Reading an antibody interface on a VOC family protein

A histidine sits in a loop of the target, a VOC family protein from Weeksellaceae, offering an antibody both a flat ring to lean on and partners for hydrogen bonds. A structure prediction model supplies every structure and outcome here, and no binding has been measured in an assay.

The target sequence is: MITDIIAKLPMRQKGLTLNFYKKLGFTVFGNEFDNYLMLQRDNLQLHFFEFKNLVPDENYGQIYIRTTSIEDLFNTFIENKVAIHPNGHLAEKIWGQKEFSILDPDSNLITFGETLN

The starting antibody Fv is: VH: EVQLQESGPSLVKPSQTLSLTCSVTGDSITTGYWSWIRKFPGNKLEYMGYIDYRGNTYYHPSLKSRISITRDTSKNQYYLQLNSVTTEDTATYYCASIWDIVWGAGTTVTVSS VL: DIVLTQSPATLSVTPGDSVSLSCRASQSVEVALHWYQQKSHESPRLLIKYAKFKDSGIPSRFSGSGSGTDFTLSINSVETEDFGMYFCQQIKTNPRTFGGGTKLEIK

Backbone model:
């Protein structure tokens, strides 16, 4: 039985990544490592590995996060001064999801989605 | 804090190429979306286009045949070229960050003989 | 292209009055609309992002509302420093477009 799947995304500077994801409501958990960051929110985890020479415009790291309250999440991110991706504003999509997207400091693309009913 | 500053000629003759530079400080142009906007006499604003963090461009369809937006990441600058200008291109030109929603001070360009 | 129609074109008021500026989109932009102020000889200043969120440092007398096609910028108790041009911008689709502006001037 597989119990979990956890995304591992690149980061150039641990402090910048931590500060960004705190604005998204994530917190540090587990053991501390200089070159690795483990974050949690609700029952979800995100991990980050150090990649100092990452070129952000060549980074295609992506994750999709499902939520049951996307409008509240969008409003909260705006209030917390999280920038919304210019091509990923909150909108209903033809594939049955309401979505918005953000970029983290290393240009990882984070898409949030809620199923339309 | 992100700051943008336009520079270039204030007077350009008809049929010449208008070339402007946007110098960016406080953030790297390898992140975000970087645009050019102009304001005509009479207060009409026109969104000309942008260059994104990957170097991809978008141009307003009415300008597509004459416009070029490029960048130099080592100088943290991006550029506007507008070919074959006419007096109708007389405007104040702004560079702006789409990401931070911040505008430069603007530079007025007159196209005249 | 999405056309934004601002009304009125000019609004003459006395300091202390409360006003509402309208922006209508030719098709839904959902919440993807910004409001800017531009005073004489200055660059545009962001007031309201995503229809209703005030930018940092914007006075509490400014507020935004609306979604879809109809949007309103409200100024409660206009101050002398508020006179100038006001523009809406849609950011849902390219080309991103601006309204024609509303001039707020002293009566």
């Amino acid at each position: 039985m597989i119990t979990d799947i956890i995304a591992k995304l690149p980061m150039r500077q641990k402090g910048l990544t931590l500060n960004f994801y705190k604005k998204l409501g994530f917190t540090v958990f587990g053991n501390e490592f200089d070159n690795y960051l483990m974050l949690q929110r609700d029952n979800l985890q995100l991990h980050f590995f150090e990649f100092k020479n990452l070129v952000p415009d060549e980074n295609y790291g992506q994750i999709y996060i499902r939520t049951t309250s996307i409008e509240d999440l969008f409003n909260t991110f705006i209030e917390n001064k999280v920038a919304i991706h210019p091509n990923g504003h909150l909108a209903e999509k033809i594939w049955g999801q309401k979505e918005f997207s953000i970029l983290d400091p290393d240009s990882n693309l984070i898409t949030f989605g809620e199923t339309l009913n | 804090e992100v700051q943008l500053q336009e520079s270039g000629p204030s007077l350009v003759k008809p049929s010449q190429t208008l070339s402007l530079t946007c110098s960016v400080t406080g953030d790297s142009i390898t992140t975000g979306y970087w645009s050019w906007i102009r304001k005509f006499p009479g207060n009409k604003l026109e969104y000309m286009g942008y260059i994104d963090y990957r170097g991809n461009t978008y141009y307003h369809p009415s300008l597509k045949s004459r416009i070029s937006i490029t960048r130099d990441t080592s100088k943290n600058q991006y550029y506007l070229q507008l070919n074959s200008v006419t007096t109708e291109d007389t405007a104040t030109y702004y560079c702006a960050s789409i990401w931070d929603i911040v505008w430069g001070a603007g530079t007025t360009v007159t196209v005249s003989s | 292209d999405i056309v934004l129609t601002q009304s009125p074109a000019t609004l003459s008021v006395t300091p202390g009055d409360s006003v509402s500026l309208s922006c209508r989109a030719s098709q839904s932009v959902e919440v993807a609309l910004h409001w800017y102020q531009q005073k004489s000889h200055e660059s545009p200043r962001l007031l309201i992002k995503y229809a209703k969120f005030k930018d940092s440092g914007i006075p509490s007398r400014f507020s935004g509302s609306g979604s879809g096609t109809d949007f309103t910028l409200s100024i409660n108790s206009v101050e002398t420093e508020d006179f100038g041009m006001y523009f809406c911008q849609q950011i849902k689709t390219n080309p991103r477009t601006f309204g024609g502006g509303t001039k707020l001037e002293i009566k």

Numbering runs sequentially along each chain. Antibody residues carry VH or VL, and all others belong to the target. The histidine is H89, and VL covers it along with the helix bearing F74 and I78. VH meets H85, P86 and the region around D57. Each mutant is built on, and compared with, the best design so far.

What does VH Y33F, in CDR-H1, do? Predicted binding is about the same. Phenylalanine rests against H85 and P86 as tyrosine does, suggesting that the hydroxyl adds little. The starting design stays.

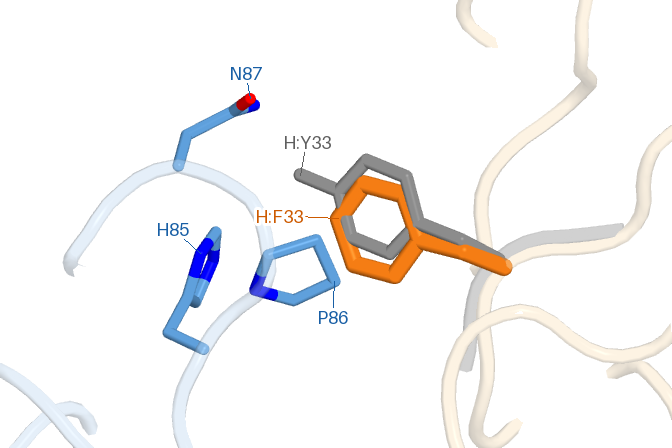
VH Y33F beside H85, P86 and N87, with the old side chain gray, the new one orange and target residues blue. The close-ups each come from a single predicted structure, whose polar contacts are dashed; the text follows the consensus of the predictions, so the two can differ.

How does VH Y33L + VL E30L + VL R96H fare? It is far less likely to bind, by the model, which finds no reliable placement for it. The mutations replace the ring against H85 and P86, a glutamate touching A91, and an arginine hydrogen-bonded to the P86 backbone. Any of these could be responsible.

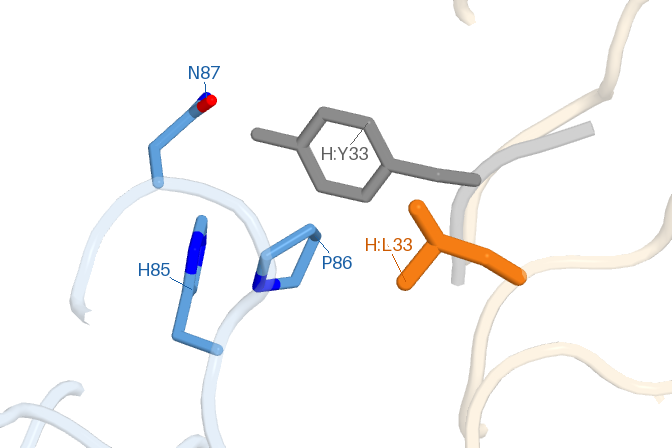
VH Y33L with target residues H85, P86 and N87.

What about VH W99M + VL K54R? This mutant is predicted to bind more tightly and becomes the best design so far. In CDR-H3, methionine keeps tryptophan's contacts with A83, P86 and L103, and its flexible chain may fit this nonpolar patch better. VL position 54 has no lasting target contact either way, while VL K49 now touches I78. Neither mutation can be credited alone.

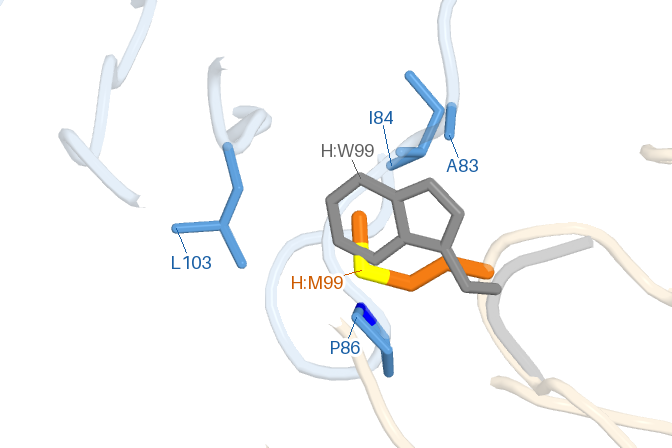
VH W99M with A83, I84, P86 and L103.

What follows from VH R54K + VL I91V? The pair is predicted to weaken binding and is dropped. In CDR-H2, lysine preserves arginine's hydrogen bonds to the D57 and N59 backbone but loses the one to Y60. Valine in CDR-L3 keeps isoleucine's contacts with H89, so the lysine is the likelier cause.

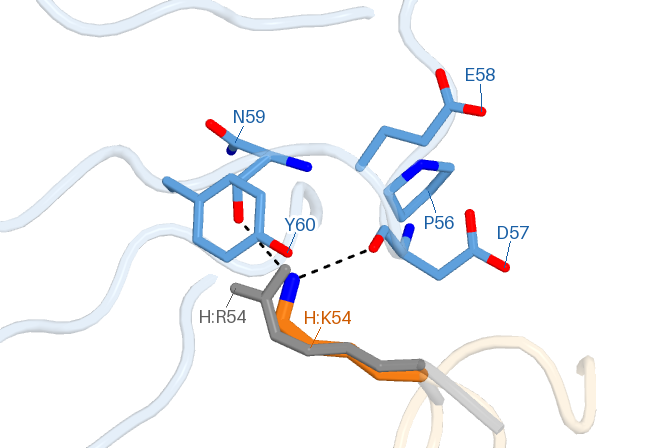
VH R54K near P56, D57, E58, N59 and Y60.

Does moving a hydroxyl within CDR-L2, through VL Y50F + VL F53Y, matter? By the model, this mutant is much less likely to bind, and its position is uncertain. VL Y50 lies against F74, I78, I84 and H89, and phenylalanine cannot make its side-chain hydrogen bond to H89. VL F53 covers N75, I78 and E79, where an added hydroxyl may fit poorly. The two effects cannot be separated.

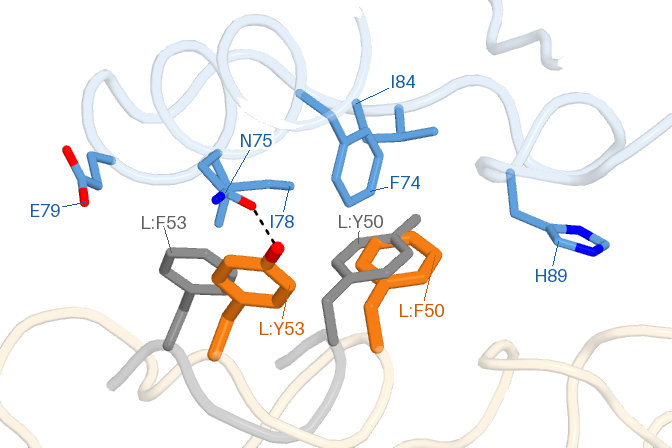
VL Y50F + VL F53Y with F74, N75, I78, E79, I84 and H89.

What happens with VH R54S? This mutation alone makes the antibody far less likely to bind, by the model, and leaves no trustworthy arrangement. Serine is presumably too short to reproduce arginine's bonds to D57, N59 and Y60, and it brings no positive charge to this acidic region.

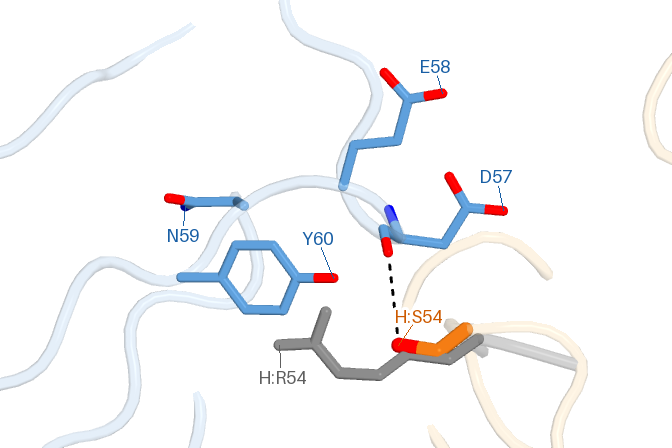
VH R54S near D57, E58, N59 and Y60.

How about VL K92H, in CDR-L3? Predicted binding hardly moves, and the mutation is not kept. Lysine only grazes H89, and histidine grazes H89 and A91. Elsewhere, VH M99 loses touch with A83, and VL K49 with I78.

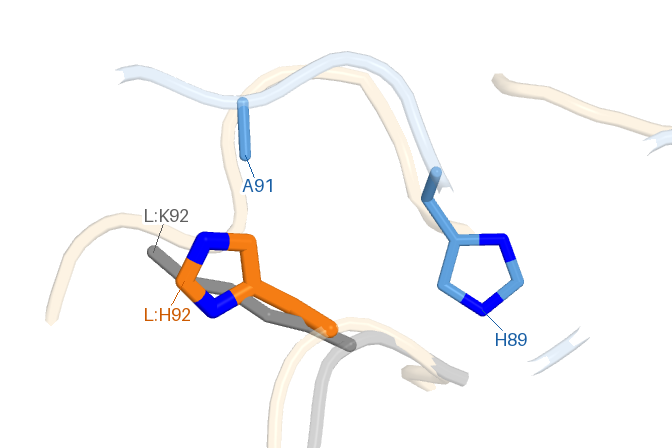
VL K92H beside H89 and A91.

What does VL F53D + VL I91S bring? The model finds it far less likely to bind and cannot place it reliably. Aspartate removes the ring covering I78 and could repel E79, while serine shrinks the side chain against H89. Either may contribute.

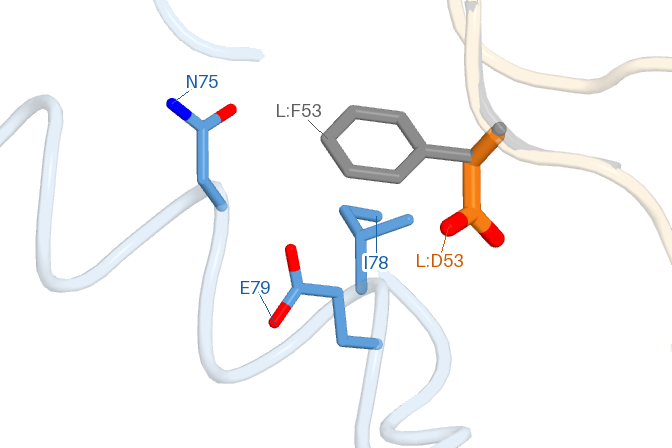
VL F53D with N75, I78 and E79.

What is the effect of VH Y33F + VL S56R? This pair is much less likely to bind, by the model, with no dependable complex. In the best design so far, VH Y33 hydrogen-bonds to H85 and VL S56 to K81. Since VH Y33F was neutral earlier, suspicion falls on arginine, which would bring bulk and a like charge to K81.

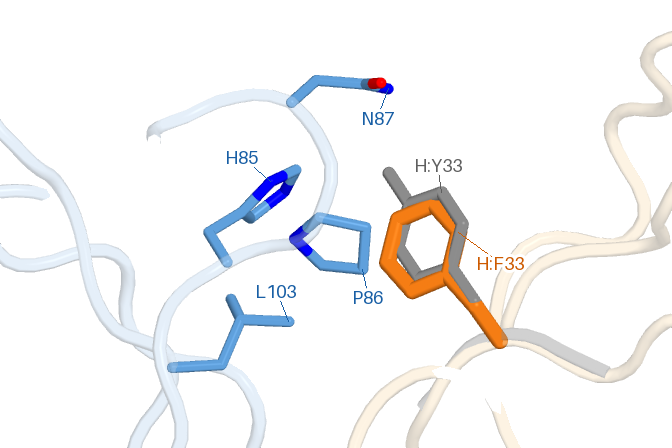
VH Y33F among H85, P86, N87 and L103.

How does VH Y53R + VL I91Q compare? Predicted binding is essentially level, so neither is kept. Arginine in CDR-H2 retains tyrosine's contacts with L103 and S107 but not D57. Glutamine gives up isoleucine's contact and backbone hydrogen bond with H89, merely brushing P86. The contacts do not explain why these losses cost so little.

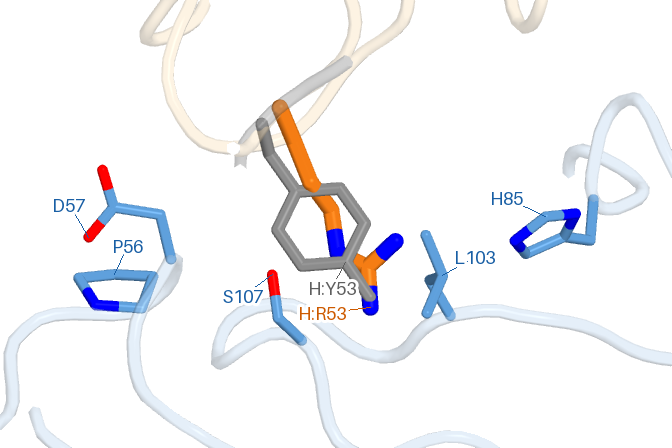
VH Y53R with P56, D57, H85, L103 and S107.

What about VL E30D + VL K49H? The model sees little difference, and the best design so far stands. Glutamate's contact with A91 in CDR-L1 becomes a faint touch on L90 and A91, and the framework contact with I78 fades too. Both appear to be minor contacts.

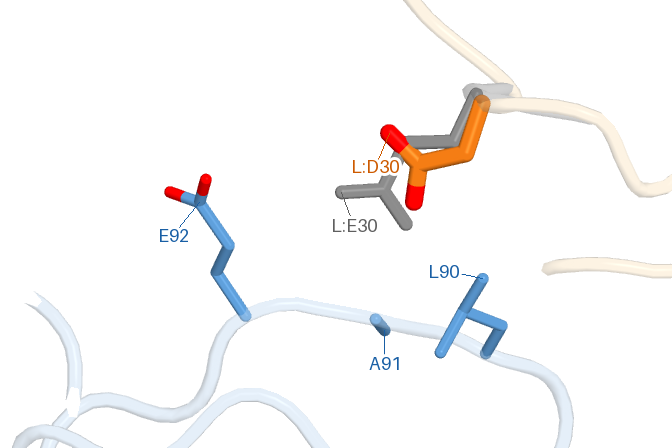
VL E30D beside L90, A91 and E92.

Where does VL A32N, in CDR-L1, lead? Predicted binding is roughly unchanged, so alanine stays. Asparagine keeps the contact with H89 and adds a hydrogen bond to the L90 backbone, while the VL K92 backbone bonds to H89. New hydrogen bonds may only repay the cost of displacing water.

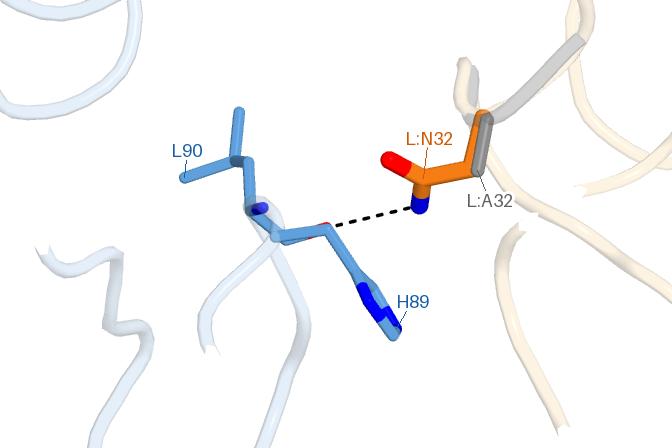
VL A32N with H89 and L90.

What happens when VH Y33F + VL I91V + VL K92H come together? They are predicted to strengthen binding and are all carried forward. Phenylalanine stays against H85 and P86 without the hydrogen bond to H85. Valine keeps the backbone bond to H89 but stops leaning on it, while the new histidine moves into closer contact than lysine had. VH Y50 also gains a hydrogen bond to N87. None of these mutations was in a winning mutant before, so the benefit may depend on the combination.

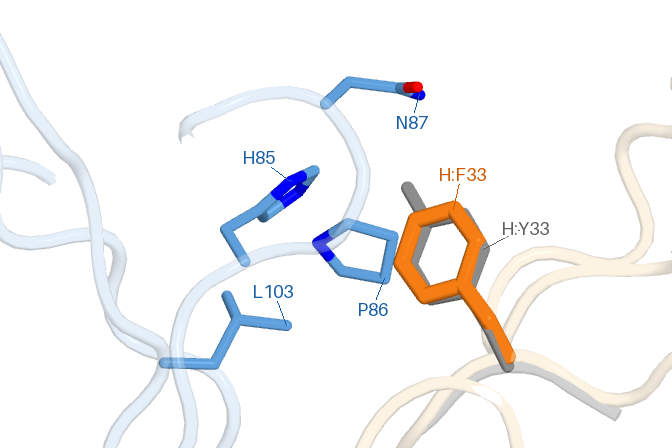
VH Y33F with H85, P86, N87 and L103.

What does VH R54Y do? It is predicted to bind far more weakly. Tyrosine still touches D57, N59 and Y60 and bonds to the N59 backbone, but the hydrogen bonds to the D57 backbone and Y60 vanish. VH Y53 also loses contact with D57. Bulk apparently cannot replace arginine's charged, hydrogen-bonding tip.

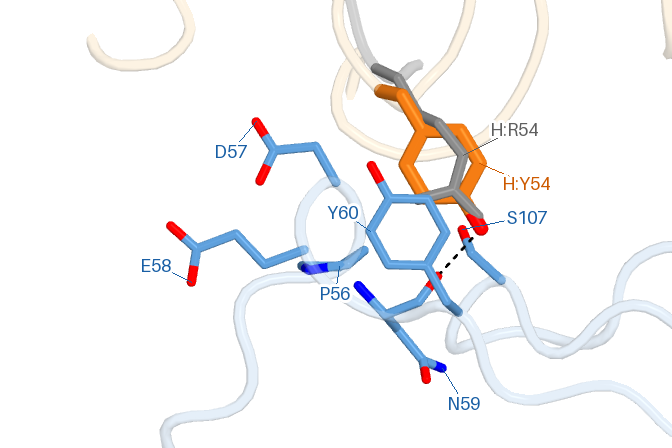
VH R54Y near P56, D57, E58, N59, Y60 and S107.

How does VH I98E, in CDR-H3, fare? It is predicted to bind more tightly and becomes the best design so far. Glutamate touches P86 as isoleucine does, with no salt bridge to the target to explain the gain. The effect may be indirect: VL Y50 regains its contact and hydrogen bond with H89, and VL V91 settles against that residue.

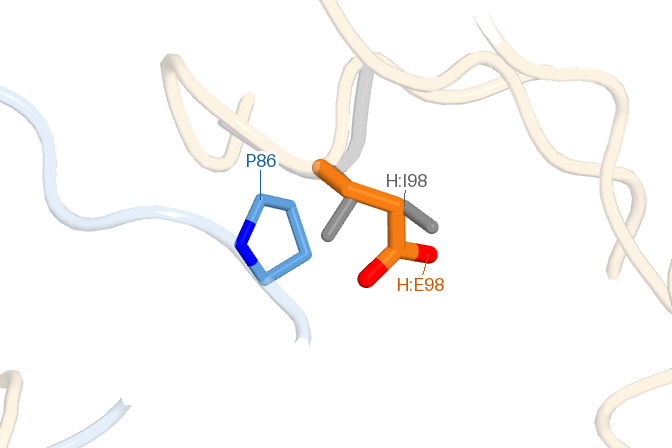
VH I98E beside P86.

What comes of VH Y53N + VH M99A + VL K52N? Binding is predicted to be much weaker, and the mutant is dropped. VH N53 touches L103 and bonds to S107 but leaves D57. Alanine abandons P86 and L103 and scarcely reaches A83, and VL position 52 loses its slight touch on N75. Meanwhile VH R54 loses its bond to Y60, and VL E30 comes near the like-charged E92. Lost nonpolar contact is a plausible cause, but no mutation is isolated.

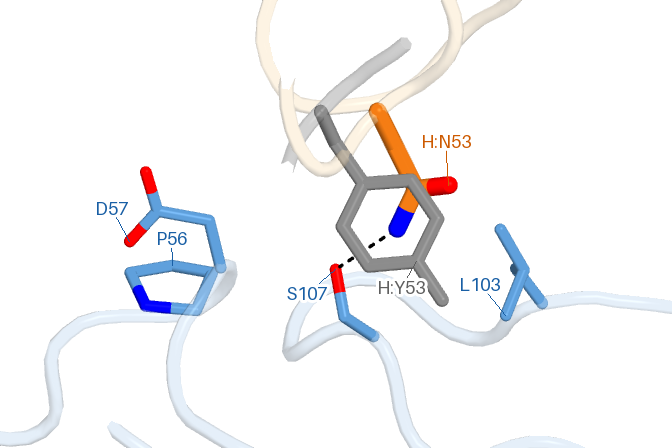
VH Y53N with P56, D57, L103 and S107.

The best design overall carries VH Y33F + VH I98E + VH W99M + VL K54R + VL I91V + VL K92H. It is predicted to bind far more tightly than the start, and the model is confident of its interface.

Its sequence is: VH: EVQLQESGPSLVKPSQTLSLTCSVTGDSITTGFWSWIRKFPGNKLEYMGYIDYRGNTYYHPSLKSRISITRDTSKNQYYLQLNSVTTEDTATYYCASEMDIVWGAGTTVTVSS VL: DIVLTQSPATLSVTPGDSVSLSCRASQSVEVALHWYQQKSHESPRLLIKYAKFRDSGIPSRFSGSGSGTDFTLSINSVETEDFGMYFCQQVHTNPRTFGGGTKLEIK

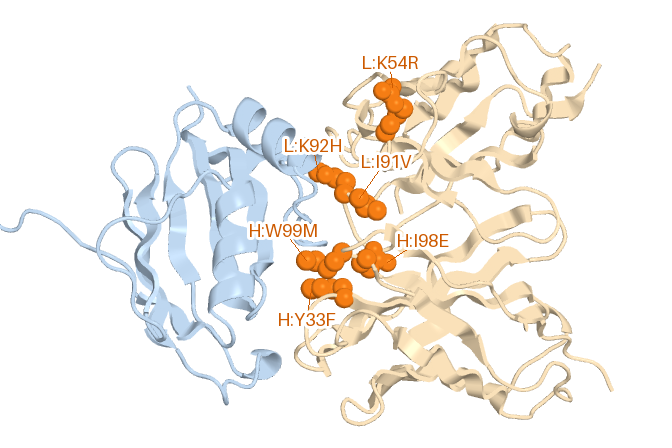
The final complex, with the target pale blue, the antibody pale orange and side chains that differ from the start as orange spheres.

What does this target want? The predictions most clearly favor arginine at VH 54, bonding to D57, N59 and Y60, alongside the salt bridge from VH R71 to D57. Around P86, they favor an aromatic ring at VH 33, glutamate at VH 98 and a sizeable nonpolar side chain such as methionine at VH 99, with VL R96 bonding to the backbone. On the H89 loop and the helix, they favor keeping VL Y50 and VL F53, and pairing VL V91 with VL H92 alongside VH F33.

The predictions argue against serine or tyrosine at VH 54, and probably lysine. Less certainly, since these mutations came in groups, they discourage shifting the CDR-L2 hydroxyl, shrinking VH 99, or placing like charges beside E79 and K81.